Client: How does a binder cover an oily helical surface while also satisfying the charged side chains around it? That is the problem on this Abi family protein from Mycobacteriales.

The target sequence is: MTRPLKSWLSIEDQIQQLADRGMQIPDHAQAEHALATIGYYRLSGYWYPYREPDPSDPYRRLDTFLPGTDFSEVIDLYDFDRALKTQVLHGIERVEVAFRSRIGYLIGKHGALAHTDPTRFRSTFDHAKWWGTAQRRINRARGRDETVDHHDKYYGGDIPIWVLTDLACPR

The starting minibinder is: MGFSFLSKKERVEFVKEILRELFKFLKKKGKDPDLVKIVQKILDEDDPEEAKELIRELLKHPELQKYLSAEVIVFIIVMIR

Here is the predicted structure of the unmutated complex.
Amino acid sequence: MTRPLKSWLSIEDQIQQLADRGMQIPDHAQAEHALATIGYYRLSGYWYPYREPDPSDPYRRLDTFLPGTDFSEVIDLYDFDRALKTQVLHGIERVEVAFRSRIGYLIGKHGALAHTDPTRFRSTFDHAKWWGTAQRRINRARGRDETVDHHDKYYGGDIPIWVLTDLACPR
Amino acid sequence: MGFSFLSKKERVEFVKEILRELFKFLKKKGKDPDLVKIVQKILDEDDPEEAKELIRELLKHPELQKYLSAEVIVFIIVMIR
Repeated sequence: MTRPLKSWLSIEDQIQQLADRGMQIPDHAQAEHALATIGYYRLSGYWYPYREPDPSDPYRRLDTFLPGTDFSEVIDLYDFDRALKTQVLHGIERVEVAFRSRIGYLIGKHGALAHTDPTRFRSTFDHAKWWGTAQRRINRARGRDETVDHHDKYYGGDIPIWVLTDLACPR
Repeated sequence: MGFSFLSKKERVEFVKEILRELFKFLKKKGKDPDLVKIVQKILDEDDPEEAKELIRELLKHPELQKYLSAEVIVFIIVMIR
């Protein structure tokens, strides 16, 4: 073999590589911690937008970073993305509660009698069937998921539950 | 069924919550003033149909992927169908 297929880089070598590419890293301890706990590949999805555009290919970026790119900005973006997704998930939980309450109201209204077991109503909601339907719909849309796979390994290419609830609507 | 049981207004309000967080982040960083203007215009729009059209234009912005993960962008696309 004329060259290695893949090389491993220590965290210190990863930091040096980022710095050589133009990343400002004034706090090496911060960078070491983030690389050790979050990981190079996952963080690369958050520094990708700070890579210089390739003037010869609009779909690619160079390995060098835009002037003024600071590692702390990458961490801020990572934290923002996680906080945003947590906030969205809390909103979806509220919507699911409202949806279930509306179903209970409609059943009570048409049944003329008080519903005696709200857990039986919940048990008619087949999560396994819903999940299977959602996955089939996501697979049909997978042409757009290729970008997700490159940028968000931390999320594993999985679609959040709020996307699944819309895609998996049974008739 | 998913989000189709939500009204148009409710779906737009979900997206606006995401965009309020984006607006705060962009303002704090002092970056991408044209993106800030587009987001502000969406947040100020009270008509859900007009807001949806403005959100569709936002989704075409070349710098949006810099800040929002593909997962969040897909969520927005689904909500404004």

Consultant: Burying nonpolar surface is generally favorable, while burying an unpaired charge is costly. The binder approaches this site with helices 1 and 4 and nearby loops. Every structure and binding effect here, however believable, is computed rather than measured. Each round is compared with the parent, the best design so far.

Client: What does E17->D do in binder helix 1?

Consultant: Predicted binding is weaker. E17 only grazes target Q87, yet the shorter aspartate leaves the binder without a reliable placement. So faint a contact does not explain the loss, and E17 stays.

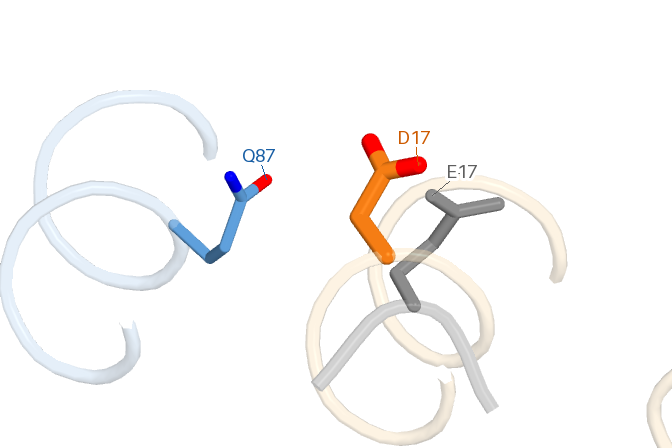
E17->D beside target Q87, with the old side chain gray, the new one orange and target residues blue. In every panel, a dashed line is a polar contact in that particular model; the text counts only contacts that most of the models share.

Client: And F5->V, in the binder's opening loop?

Consultant: It comes out ahead in the prediction and becomes the parent. F5 rests on target V95 and F99, whereas valine just brushes R94 and V97. The binder shifts: its F75 gains target G91 and its V78 gains F99, while its F3 and I18 lose contacts. The benefit may come from that repositioning.

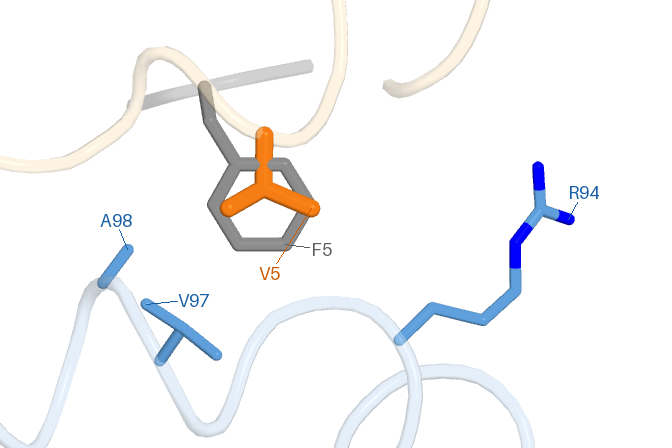
F5->V near target R94, V97 and A98, with the old binder overlaid on the new pose.

Client: What about E21->M in helix 1?

Consultant: Computed binding goes up sharply, and the substitution is kept. Glutamate touches target L84; methionine, in a shifted pose, spans A83, L84 and Q87. A flexible, uncharged chain probably suits this largely nonpolar patch better than a carboxylate that must shed water.

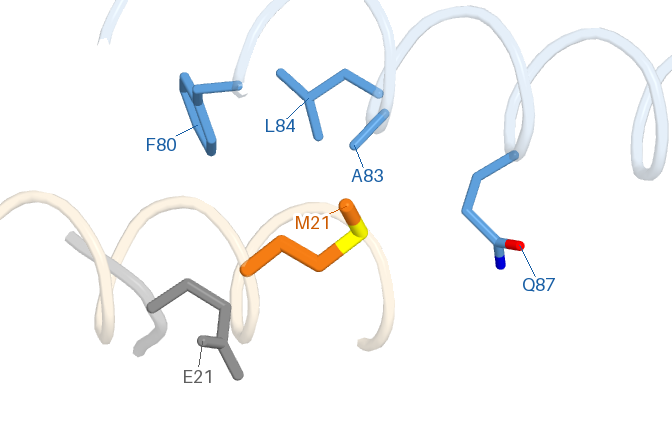
E21->M among target F80, A83, L84 and Q87.

Client: Suppose F14->E, M21->L, E71->D and V74->I come together?

Consultant: The modelled interaction gets weaker, so the parent stands. Binder E14 forms a salt bridge with target R94, and I74 moves onto target I159, P160 and V163. However, binder L21 retains only L84, and the shorter D71 loses the bridge to target K85. Either loss could matter, but neither is isolated.

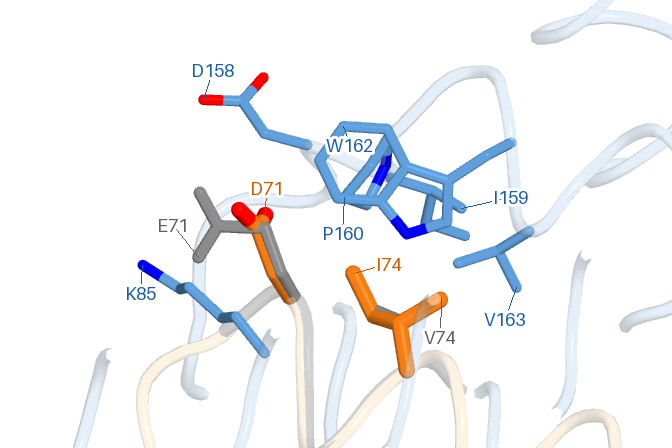
E71->D and V74->I near target K85, I159, P160 and V163, with the old binder overlaid on the new pose.

Client: How do L6->F, F14->L, M21->I and S69->P fare?

Consultant: That set is inferior by the score and is dropped. The binder sits differently, with its F6 and L14 against target R94 and its I21 still covering methionine's patch. Proline lacks the hydroxyl of binder S69, and the hydrogen bond to target D81 disappears, which may contribute.

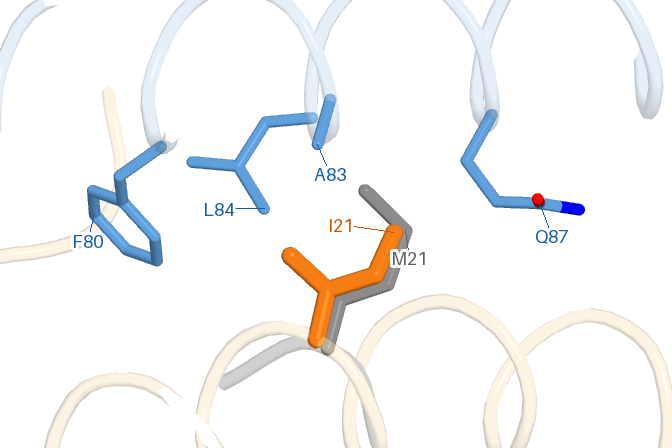
M21->I by target F80, A83, L84 and Q87, with the old binder overlaid on the new pose.

Client: What happens with V78->A in helix 4?

Consultant: Computed binding goes down, and valine stays. It reaches target F99 and I103, while alanine finds no lasting partner. The pose also shifts, and binder E71 loses its bridge to target K85. Alanine seems too small to maintain this packing.

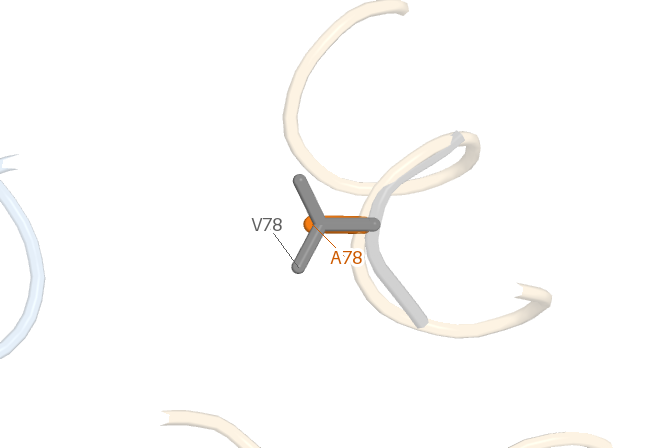
V78->A, with the old binder overlaid on the new pose and no target residue near enough to draw.

Client: And S4->D, V5->D, P62->F and V78->M?

Consultant: They come out behind in the prediction and are discarded. None of the new side chains holds a steady contact. Binder position 5 loses target E96, and position 78 loses F99 and I103, so a longer chain there is no guarantee of packing.

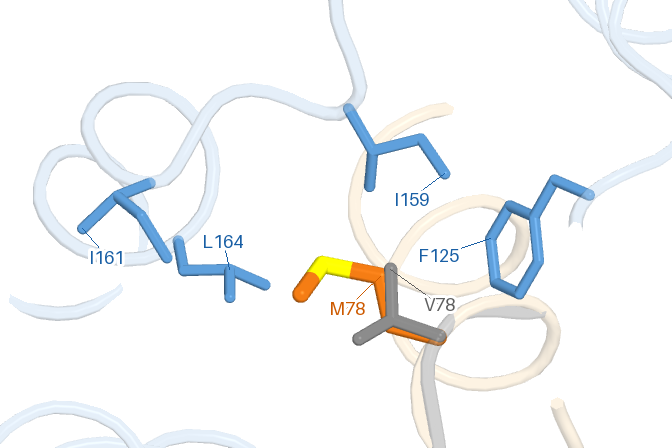
V78->M near target F125, I159, I161 and L164, with the old binder overlaid on the new pose.

Client: What of M21->V, F25->W, A70->V and M79->I?

Consultant: Predicted binding is much weaker, leaving the parent in place. In a different pose, binder W25 keeps target D76, L77 and F80, but V21 trades target Q87 for F80, and I79 loses methionine's contact with target V95. The blame cannot be assigned to one substitution.

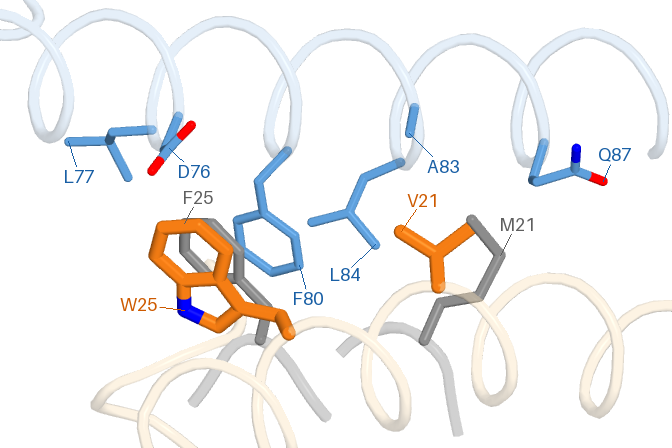
M21->V and F25->W against target D76, L77, F80, A83, L84 and Q87.

Client: What does M21->I do alone?

Consultant: The modelled interaction gets far weaker, so methionine remains. Its contacts with target A83, L84 and Q87 give way to a complex with no dependable pose. Being nonpolar is apparently not enough; an unbranched, uncharged chain may fit best. The earlier combination containing I21 suffers less, so context seems to matter too.

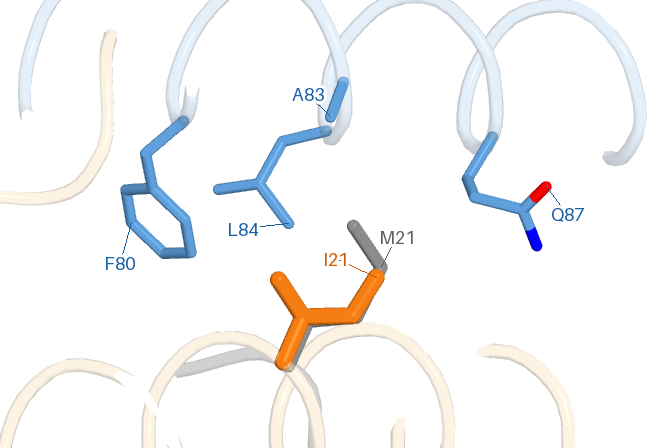
M21->I near target F80, A83, L84 and Q87, with the variant overlaid on the earlier design's pose.

Client: How about G2->I, F14->E, F25->Y and F75->Y?

Consultant: This combination is superior by the score and becomes the parent, in a different pose. Binder I2 reaches target F99, where glycine had no partner. Binder E14 exchanges phenylalanine's packing on Q87, H90 and G91 for a salt bridge with target R94. Binder Y25 keeps target D76, L77 and F80, while Y75 keeps V88 and I92 but loses G91. Added nonpolar contact and charge pairing are plausible causes, though E14 also appears in an earlier losing set.

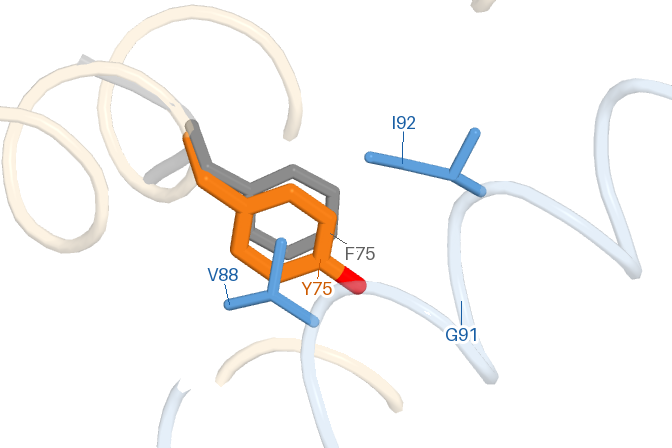
F75->Y by target V88, G91 and I92, with the old binder overlaid on the new pose.

Client: What follows from E17->S, L22->Q, E71->F and V74->L?

Consultant: Computed binding goes down steeply, and none is kept. In the parent these positions touch target Q87, F80, K85 and P160, respectively; the variant cannot be placed with confidence. Polar glutamine may be a poor replacement for leucine against the F80 ring, but that is conjecture.

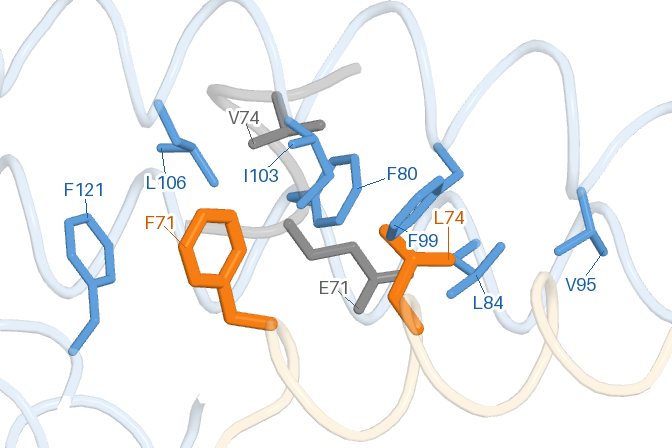
E71->F and V74->L with target F80, L84, V95, F99 and I103.

Client: And I2->G, V5->F, M21->E and Y75->F, all restoring starting residues?

Consultant: They come out far behind in the prediction, so the parent holds. Binder G2 loses target F99, and E21 keeps only A83. Both phenylalanines find packing, and binder K28 gains a bridge to target D76, without compensating. Losing methionine is a likely contributor, given its effect alone.

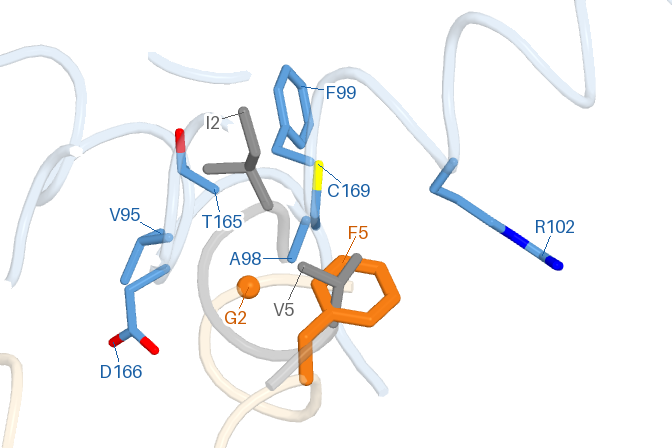
V5->F and I2->G near target V95, A98, F99 and R102.

Client: What about F3->L, L68->Q, V74->Q and R81->N?

Consultant: Predicted binding is weaker, and the set is left behind. Binder L3 still meets target V95, Q68 only skims L84, and position 81 has no steady partner either way. Binder Q74 loses target P160, and with a shift in pose, binder E10 loses its bridge to R94. Those losses may account for the decline.

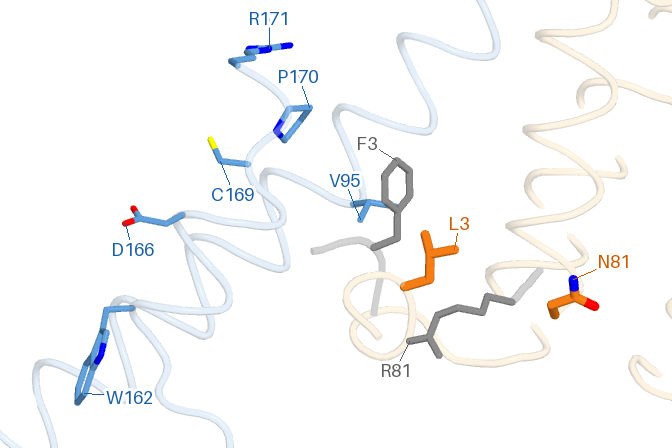
R81->N and F3->L with target V95, W162, D166 and R171.

Client: How does a round of E17->K, K24->D, V36->A and E71->A turn out?

Consultant: The modelled interaction gets stronger, and all are carried forward. Binder K17 keeps target Q87 but lies near the similarly charged R94. Binder A71 gives up target K85 and just grazes Y155, while positions 24 and 36 remain without steady contacts. None of that explains the gain. It may be indirect, since binder E14 now also nestles against R94, and M79 against target V95.

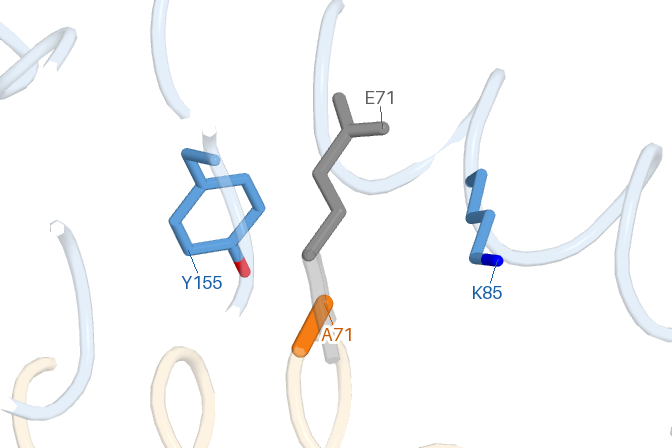
E71->A beside target K85 and Y155.

Client: And F3->P, K17->S, I18->F and Y25->H?

Consultant: The variant is inferior by the score and is not adopted. Binder F18 adds target V88, but P3 trades V95 and W162 for D158, S17 loses Q87, and H25 loses L77. As the pose shifts, binder V5 also leaves target A98 and F99. The lost nonpolar packing probably outweighs gains elsewhere.

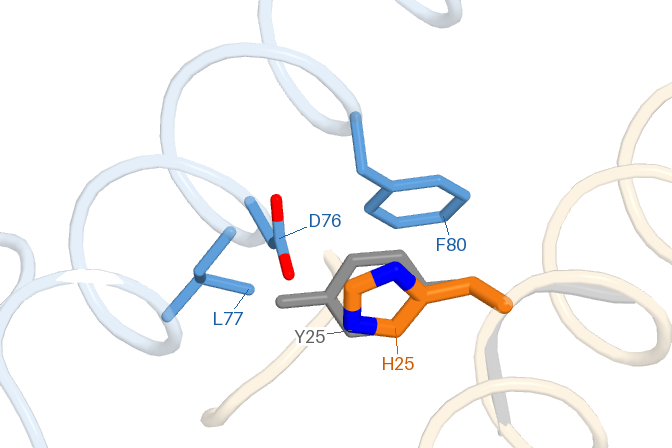
Y25->H by target D76, L77 and F80, with the old binder overlaid on the new pose.

Client: What does D32->A do?

Consultant: Computed binding is essentially unchanged, and the parent stays. Neither residue at this binder loop position steadily touches the target, and the contact changes elsewhere appear to have little net effect.

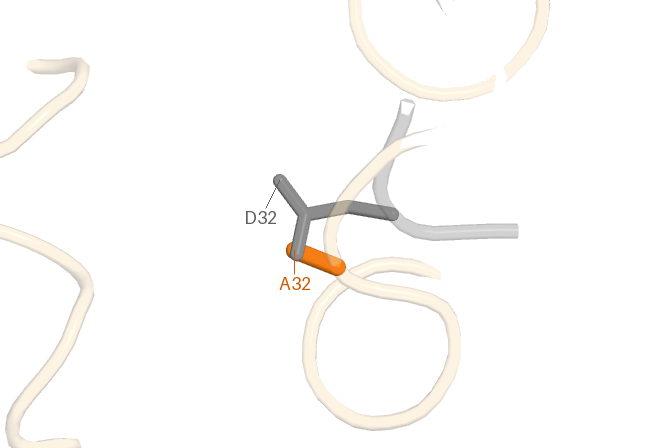
D32->A, with no target residue near enough to draw.

Client: Which design is best overall?

Consultant: The parent formed by E17->K, K24->D, V36->A and E71->A. Its predicted binding is far stronger than the starting design's, and its interface is modelled with confidence.

Its sequence is: MIFSVLSKKERVEEVKKILRMLFDYLKKKGKDPDLAKIVQKILDEDDPEEAKELIRELLKHPELQKYLSAAVIVYIIVMIR

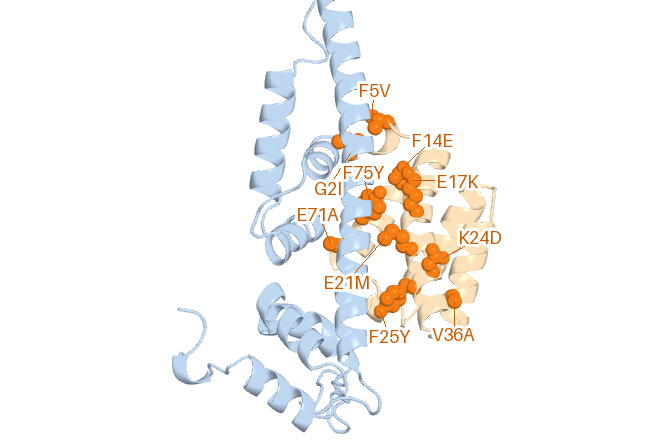
The final complex, with the target pale blue, the binder pale orange and side chains that differ from the start as orange spheres.

Client: So what does this target want from a binder?

Consultant: The predictions favor a nonpolar center with paired charges around it. The clearest preference is methionine at binder position 21, across target A83, L84 and Q87. Binder I18, L22, Y25 and V72 extend that packing over target L77, F80 and L84, and an aromatic ring at 75 covers target V88 and I92. The opening loop offers nonpolar side chains to target V95, F99 and W162, with valine favored over phenylalanine at 5.

Around the edge, binder E10 and E14 pair with target R94, binder K29 and K31 with the acidic E73 and D76 patch, and binder R81 with D166, while binder S69 hydrogen-bonds to D81. These pairings are modelled, but their separate contributions are untested.

The predictions argue against glutamate or isoleucine at 21 and, less directly, other branched chains there. Aspartate at 17 and alanine at 78 are also unfavorable in the parents where they are tried. Because substitutions often move the whole binder, a new contact is worth judging alongside whatever is lost elsewhere.